The target was an ABM domain-containing protein: MAKVTLKGFILVPESELEIIKSELIIHKLLTLEEPGCITFDVTENSENPFRFDVYEEFIDKSTFEYHQARVKASHWGKITVHIERYYEIVD

The starting binder was a nanobody (VHH), numbered sequentially along its chain: QLQLVESGGGLVQAGGSLRLSCTASGSTGAMGWFRQGPGKEREFVASINVVYGTTYYVDSVKGRFTISRDNAKNTLYLQMNSLKSEDTAVYYCAAGGRDPGSINLHWGKGTRVTVSS

Predicted complex (target, then binder):
């Protein structure tokens, strides 16, 4: 029932910037095709090139949990397991 | 604005092959193929990380489709073998640019593939 919103940012180590930027494109492509994904926005921070601001919306908790499971099992999930994440989730 | 132009679609009998091309007007970080069959939502087919060459496929096309890229020509390919009627769709090229700012996706206009039995 209730829309789930995720907002925050990730901090990417300098040595991984190019791989993370290119893999974010694929991650966004795959996330937007998930049932129940309403919005998936990622933006390079203009003041810190190693920070990416994230905003996500899903139609309900079930579709958000599907997303979390897919990400954990994905290549994106594997290469980003160590990435610092600062998220706030409102469900 | 990054532009993507697909080509190579057509009519082919089941079991046949087609090769799709997508030429990008500028630098890309990743590219992919999506398709939309009659009465269906668009679905992911395959993608490639342009920087590292890593490829990904939806399960239904693994072993039959191969994604590749010619970096010198900024051209993405999809080799489609052992085609099935279920592969009938408009195939869209998608890409993300390497420009700073938002991770924005760009789409081609599509190329139609029809697989007849």

All structures and binding effects described here were computed, and none was measured.

## Candidate 1

G97T replaced a binder glycine that only grazed target I25. The candidate scored far below the starting design, which remained the reference, or best design so far. No reliable complex was modelled, and so faint a contact did not explain why.

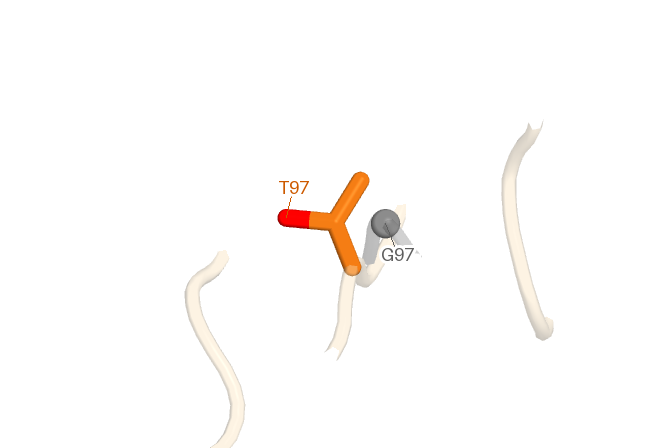
G97T overlaid on the reference, with old side chains gray and new ones orange; target residues, blue elsewhere, were too distant to draw. In every panel, a dashed line is a polar contact in that particular model; the description keeps to bonds found in a majority of the models.

## Candidate 2

G101L added a side chain where the binder's backbone hydrogen-bonded to target E44. It was predicted to destabilize the complex greatly, and the nanobody could not be placed with confidence. Such a close backbone approach probably left little room for leucine.

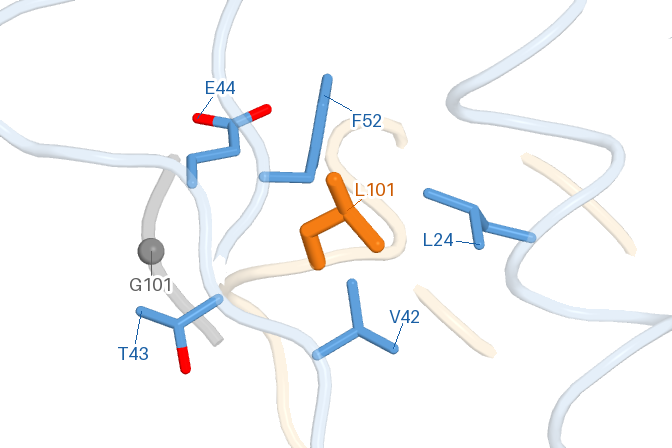
G101L overlaid on the reference, with target L24, V42, T43, E44 and F52.

## Candidate 3

S102R replaced a serine hydrogen-bonded to target T43. This candidate scored far above the reference and took its place. The arginine formed a salt bridge with target D41, which apparently outweighed the like charge of target K28 nearby. Elsewhere, the backbone of binder G29 gained a hydrogen bond to target S22.

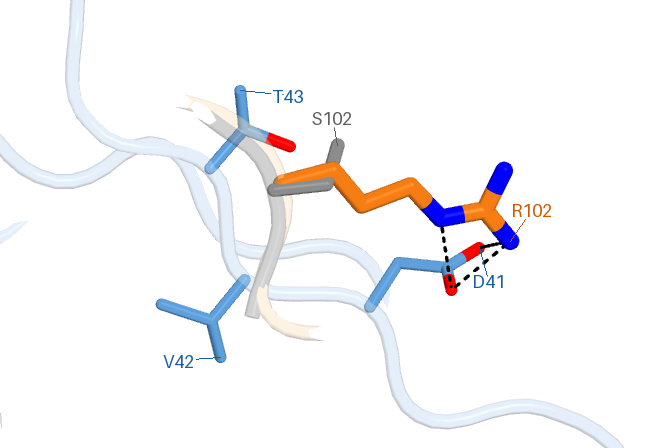
S102R beside target D41, V42 and T43.

## Candidate 4

N49H+Y56R+I103Y altered three interface residues. Binder N49 had hydrogen-bonded to target E23, and Y56 to target E23 and H75, while I103 nestled among target L24, I25, K28 and V42. The set was computed to be highly unfavorable and gave no dependable structure. Tyrosine may have been too bulky for the isoleucine's site, but no mutation was tested alone.

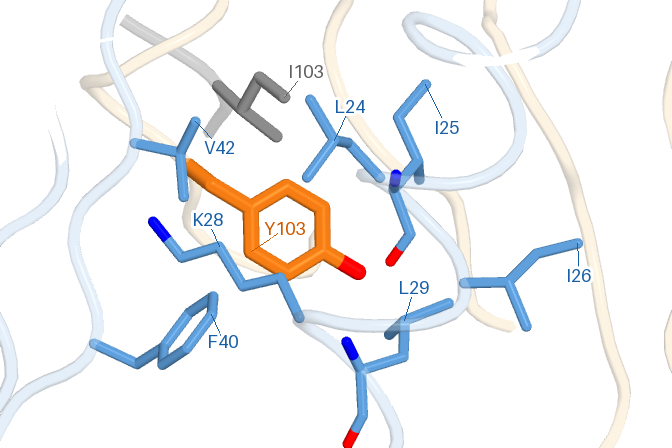
I103Y overlaid on the reference, near target L24, I25, K28 and V42.

## Candidate 5

R102D reversed the charge of the arginine paired with target D41. It was expected to hurt severely. The binding geometry became uncertain, plausibly because repulsion between two carboxylates had replaced a salt bridge.

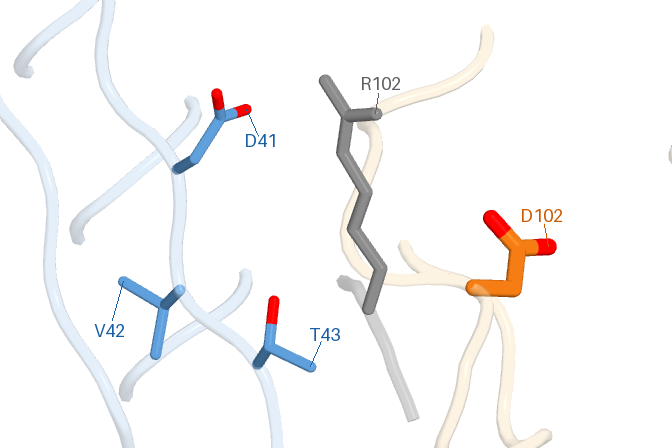
R102D overlaid on the reference, beside target D41, V42 and T43.

## Candidate 6

L105F enlarged a leucine resting against target K28 and L29. The result scored far below the reference, with no trustworthy model of the complex. A rigid aromatic ring may have fitted poorly against this stretch of helix.

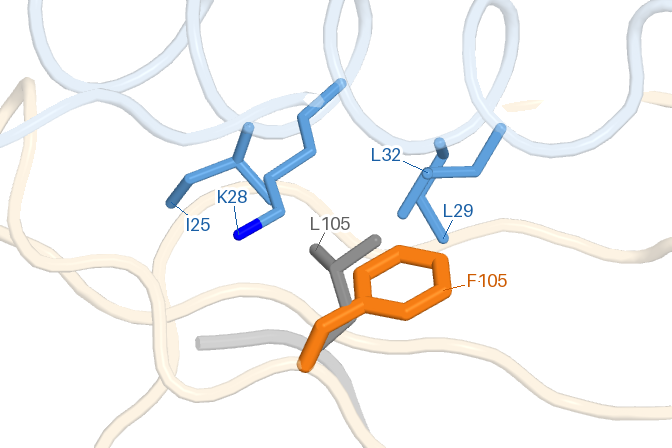
L105F overlaid on the reference, with target I25, K28, L29 and L32.

## Candidate 7

Y56W+A95Y+R102S changed a tyrosine contacting target E23, I26 and H75, an alanine brushing target I25, and the arginine paired with target D41. Strong destabilization was predicted, and the nanobody's placement was unresolved. Restoring serine undid an earlier gain and probably contributed, while the cost of the two larger side chains could not be separated.

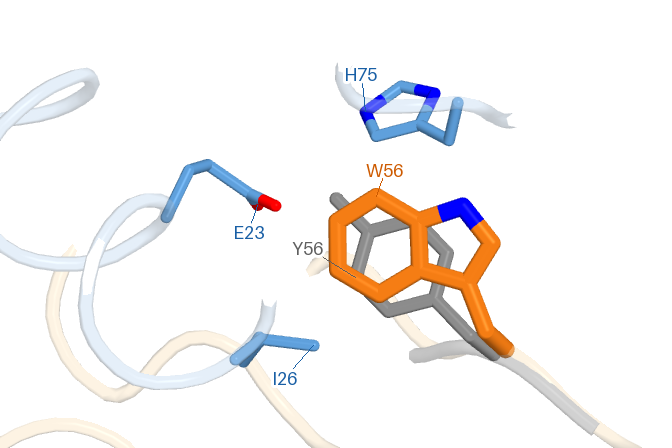
Y56W overlaid on the reference, with target E23, I26 and H75.

## Candidate 8

G101H replaced the glycine whose backbone paired with that of target E44. The mutation was computed to be very unfavorable, leaving no credible binding arrangement. Histidine and leucine differ chemically yet fared alike, suggesting that this position needed glycine's small size or backbone freedom.

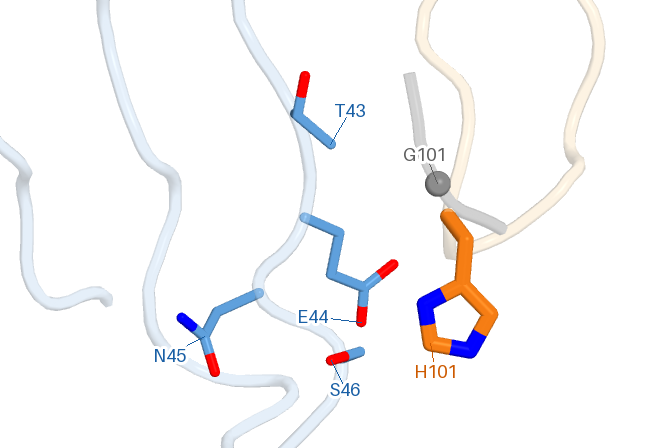
G101H with target T43, E44, N45 and S46.

## Candidate 9

In S47G+V51H+Y52V, the original serine had skimmed target I26, the valine had lain against target S22, and the tyrosine against target E18 and I19. The candidate scored about level with the reference and was not kept. Binder G47 made no lasting contact and H51 only faint ones, while V52 still met target I19. This region seemed tolerant, although opposing effects could have cancelled.

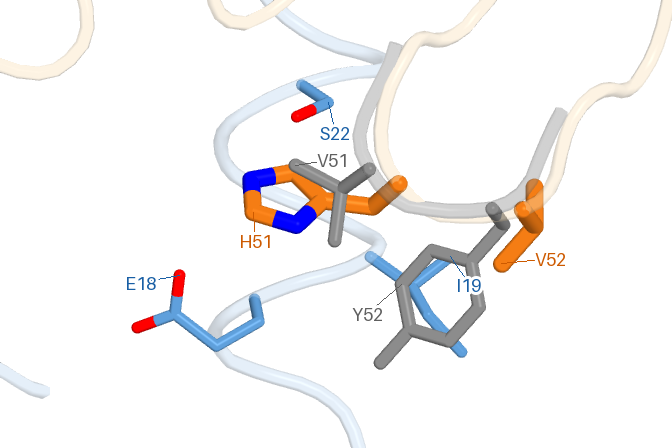
V51H and Y52V near target E18, I19 and S22.

## Candidate 10

R102H exchanged the arginine that bridged to target D41. It was expected to hurt, though less than aspartate had. Histidine lay against target T43 and hydrogen-bonded to it but formed no salt bridge, consistent with a preference here for a long, positive side chain.

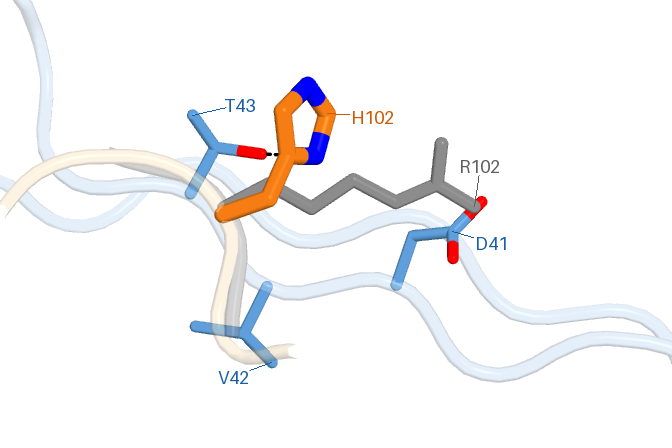
R102H beside target D41, V42 and T43.

## Candidate 11

G96Y put a large ring on a residue in marginal contact with target I25. It was predicted to destabilize the complex severely. No convincing structure emerged; crowding or a distorted binder loop was a possible cause.

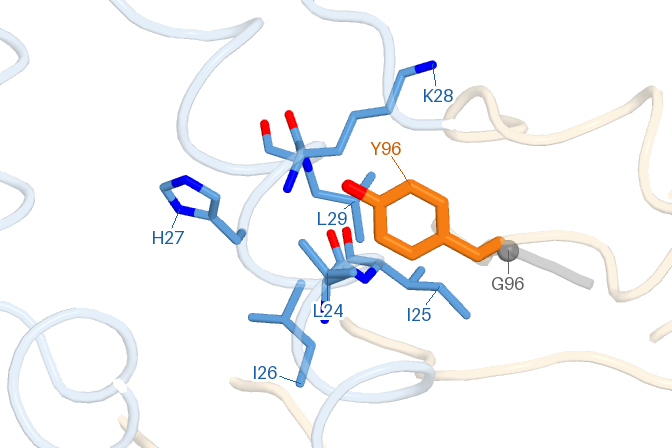
G96Y overlaid on the reference, along target L24 to L29.

## Candidate 12

R98W replaced an arginine salt-bridged to target E18. The mutation was predicted to stabilize the complex and joined S102R in the new reference. Tryptophan hydrogen-bonded to the backbone of target K21 and settled between the target's helix (K21, L24, I25) and strands (V42, T43, E44, F52). Burying a broad ring there was apparently worth more than the lost charge pair.

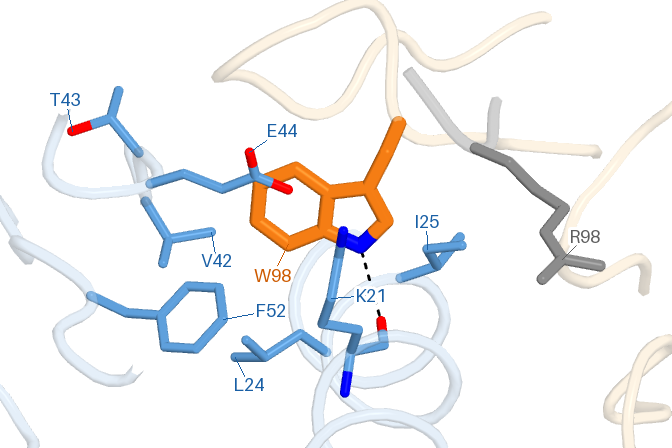
R98W among target K21, L24, I25, V42, T43, E44 and F52.

## Candidate 13

T28A shortened a binder threonine that had no persistent contact with the target. Its computed effect was about neutral, so the reference stood. Alanine likewise stayed out of the interface, which probably explained the indifference.

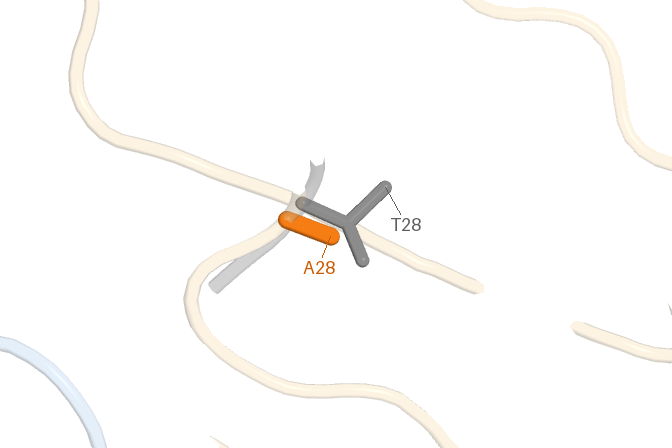
T28A, with no target residue near enough to draw.

## Candidate 14

T28A+M31Y+G97T changed that same threonine, a methionine grazing target I26, and the glycine grazing target I25. The combination was computed to be favorable, and all three mutations entered the reference. Their own contacts hardly changed, but binder G29 regained a backbone hydrogen bond to target S22, lost with R98W, and binder V51 now leaned on target E18 and I19. The benefit may have come indirectly through loop shape, with no single mutation shown to be responsible. G97T had been very unfavorable in the starting design, so its effect apparently depended on the surrounding sequence.

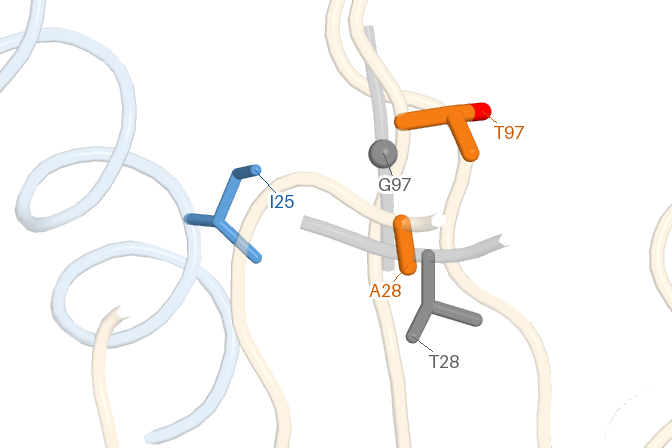
G97T and T28A, with target I25.

## Candidate 15

A30I+Y31S+Y56R replaced an alanine set against target I25 and I26, a tyrosine brushing target I26, and a tyrosine hydrogen-bonded to target H75. The candidate scored below the reference. Binder R56 preserved the H75 contacts and S31 touched the target only lightly, but I30 had no steady partner and G29 lost its hydrogen bond. Isoleucine may have displaced this loop, though its effect was not isolated.

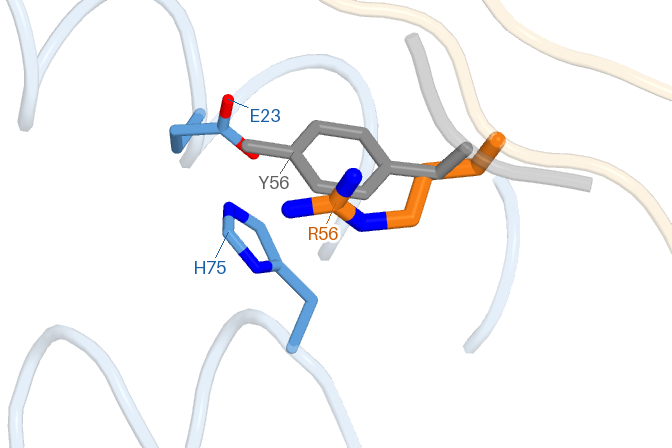
Y56R near target E23 and H75.

## Candidate 16

S47A removed the hydroxyl from a serine that now rested on target I26. Predicted stability was essentially unchanged, and serine was retained. Alanine kept the contact, suggesting that the hydroxyl mattered little. New hydrogen bonds from binder V50 and Y56 to target S22 and E23 brought no evident advantage.

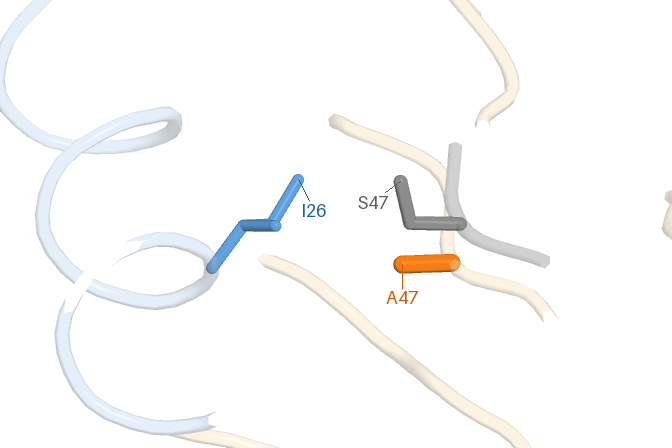
S47A beside target I26.

## Candidate 17

Y31M+Y52D+W98L removed three aromatic residues, which had respectively skimmed target I26, covered target I19, and filled the site between helix and strands. The set was expected to hurt greatly. Leucine reached only target K21, aspartate scarcely met target I19, and methionine made no stable contact. Lost nonpolar packing was the likely cause, although each mutation's share was unknown.

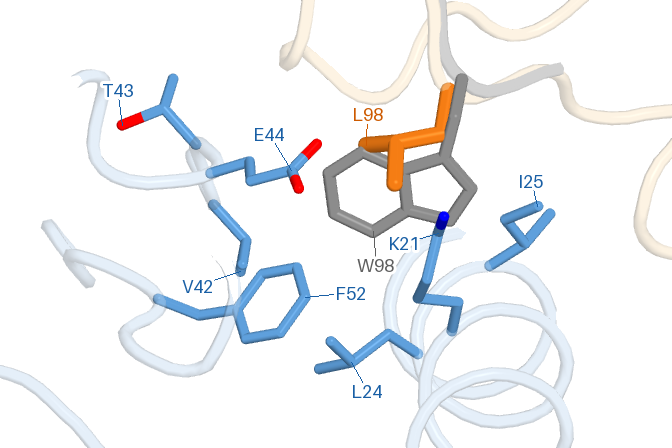
W98L with target K21, L24, I25, V42, T43, E44 and F52.

## Candidate 18

W98Y substituted another aromatic residue for the tryptophan lodged between the target's helix and strands. It scored on a par with the reference, which kept tryptophan. Tyrosine preserved the hydrogen bond to the backbone of target K21 and contacted target K21, I25 and F52. Its smaller footprint may have been offset as binder R102 regained its salt bridge to target D41, and binder I103 its backbone pairing with target V42.

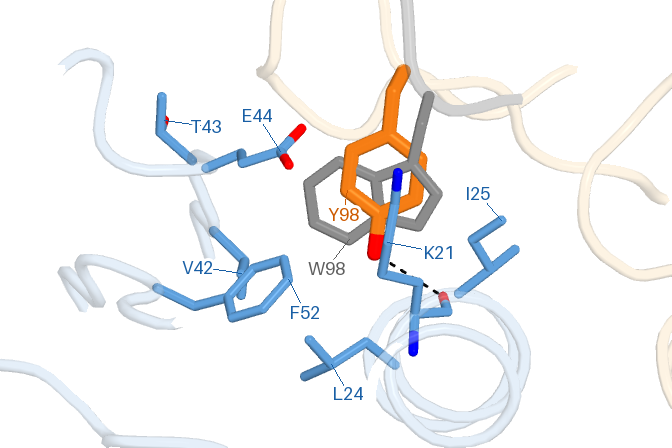
W98Y with target K21, L24, I25, V42, T43, E44 and F52.

## Candidate 19

V50L+R102H+L105D altered a valine just reaching target S22, an arginine now lying against target T43, and the leucine on target K28 and L29. Together they were computed to be strongly unfavorable. Those contacts persisted, and D105 even formed a salt bridge with target K28, but binder Y56 lost its hydrogen bond to target H75. R102H had already been unfavorable alone, and placing a charge against nonpolar target L29 may have added to the cost.

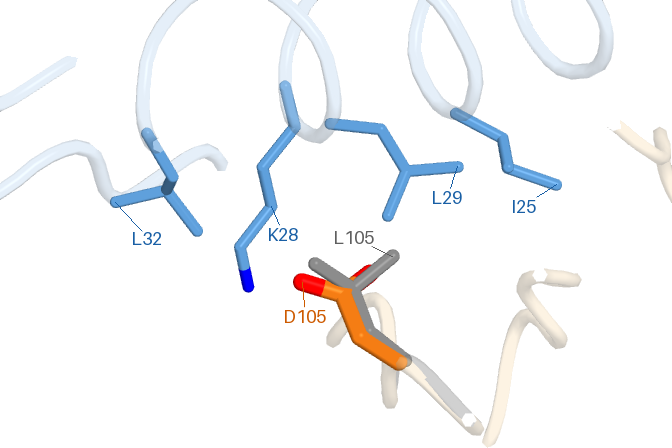
L105D near target I25, K28, L29 and L32.

## The final design and the target's preferences

Candidate 14 was the best overall. It carried T28A+M31Y+G97T+R98W+S102R and scored far above the starting design, with a confidently predicted interface.

Its sequence was: QLQLVESGGGLVQAGGSLRLSCTASGSAGAYGWFRQGPGKEREFVASINVVYGTTYYVDSVKGRFTISRDNAKNTLYLQMNSLKSEDTAVYYCAAGTWDPGRINLHWGKGTRVTVSS

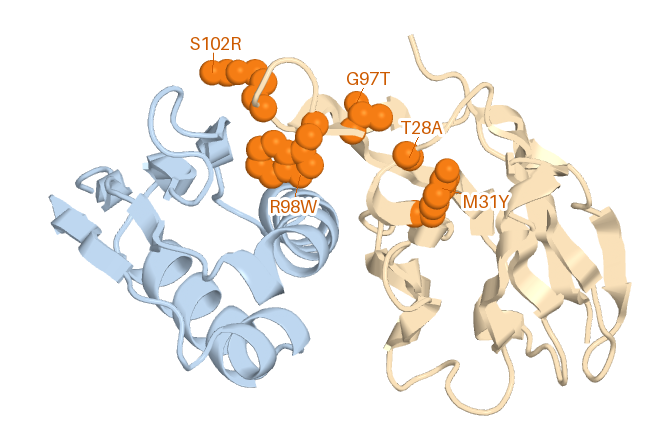
The final complex, with the target pale blue, the binder pale orange, and side chains that differ from the start as orange spheres.

The predictions favored a binder that covered the target's helix with nonpolar side chains while pairing with the neighboring strand. Binder A30, F34, F44, I103, L105 and W107 covered the patch formed by target I25, I26, L29 and L30. Around it, binder R42, N49 and Y56 made polar contacts with target E33, E23 and H75, respectively.

The clearest preferences in the binder were for a hydrogen-bonding aromatic residue, tryptophan or tyrosine, at 98, glycine at 101, arginine at 102 and leucine at 105. Arginine was favored even though its salt bridge to target D41 was absent from the final model. Binder positions 28 and 47 tolerated alanine, whereas threonine at 97 depended on context.

The predictions argued against bulky residues at binder positions 96 and 101, a negative charge at 102 and phenylalanine at 105. Less certainly, because they appeared only in combinations, isoleucine at 30, leucine at 98, tyrosine at 103 and aspartate at 105 were also disfavored.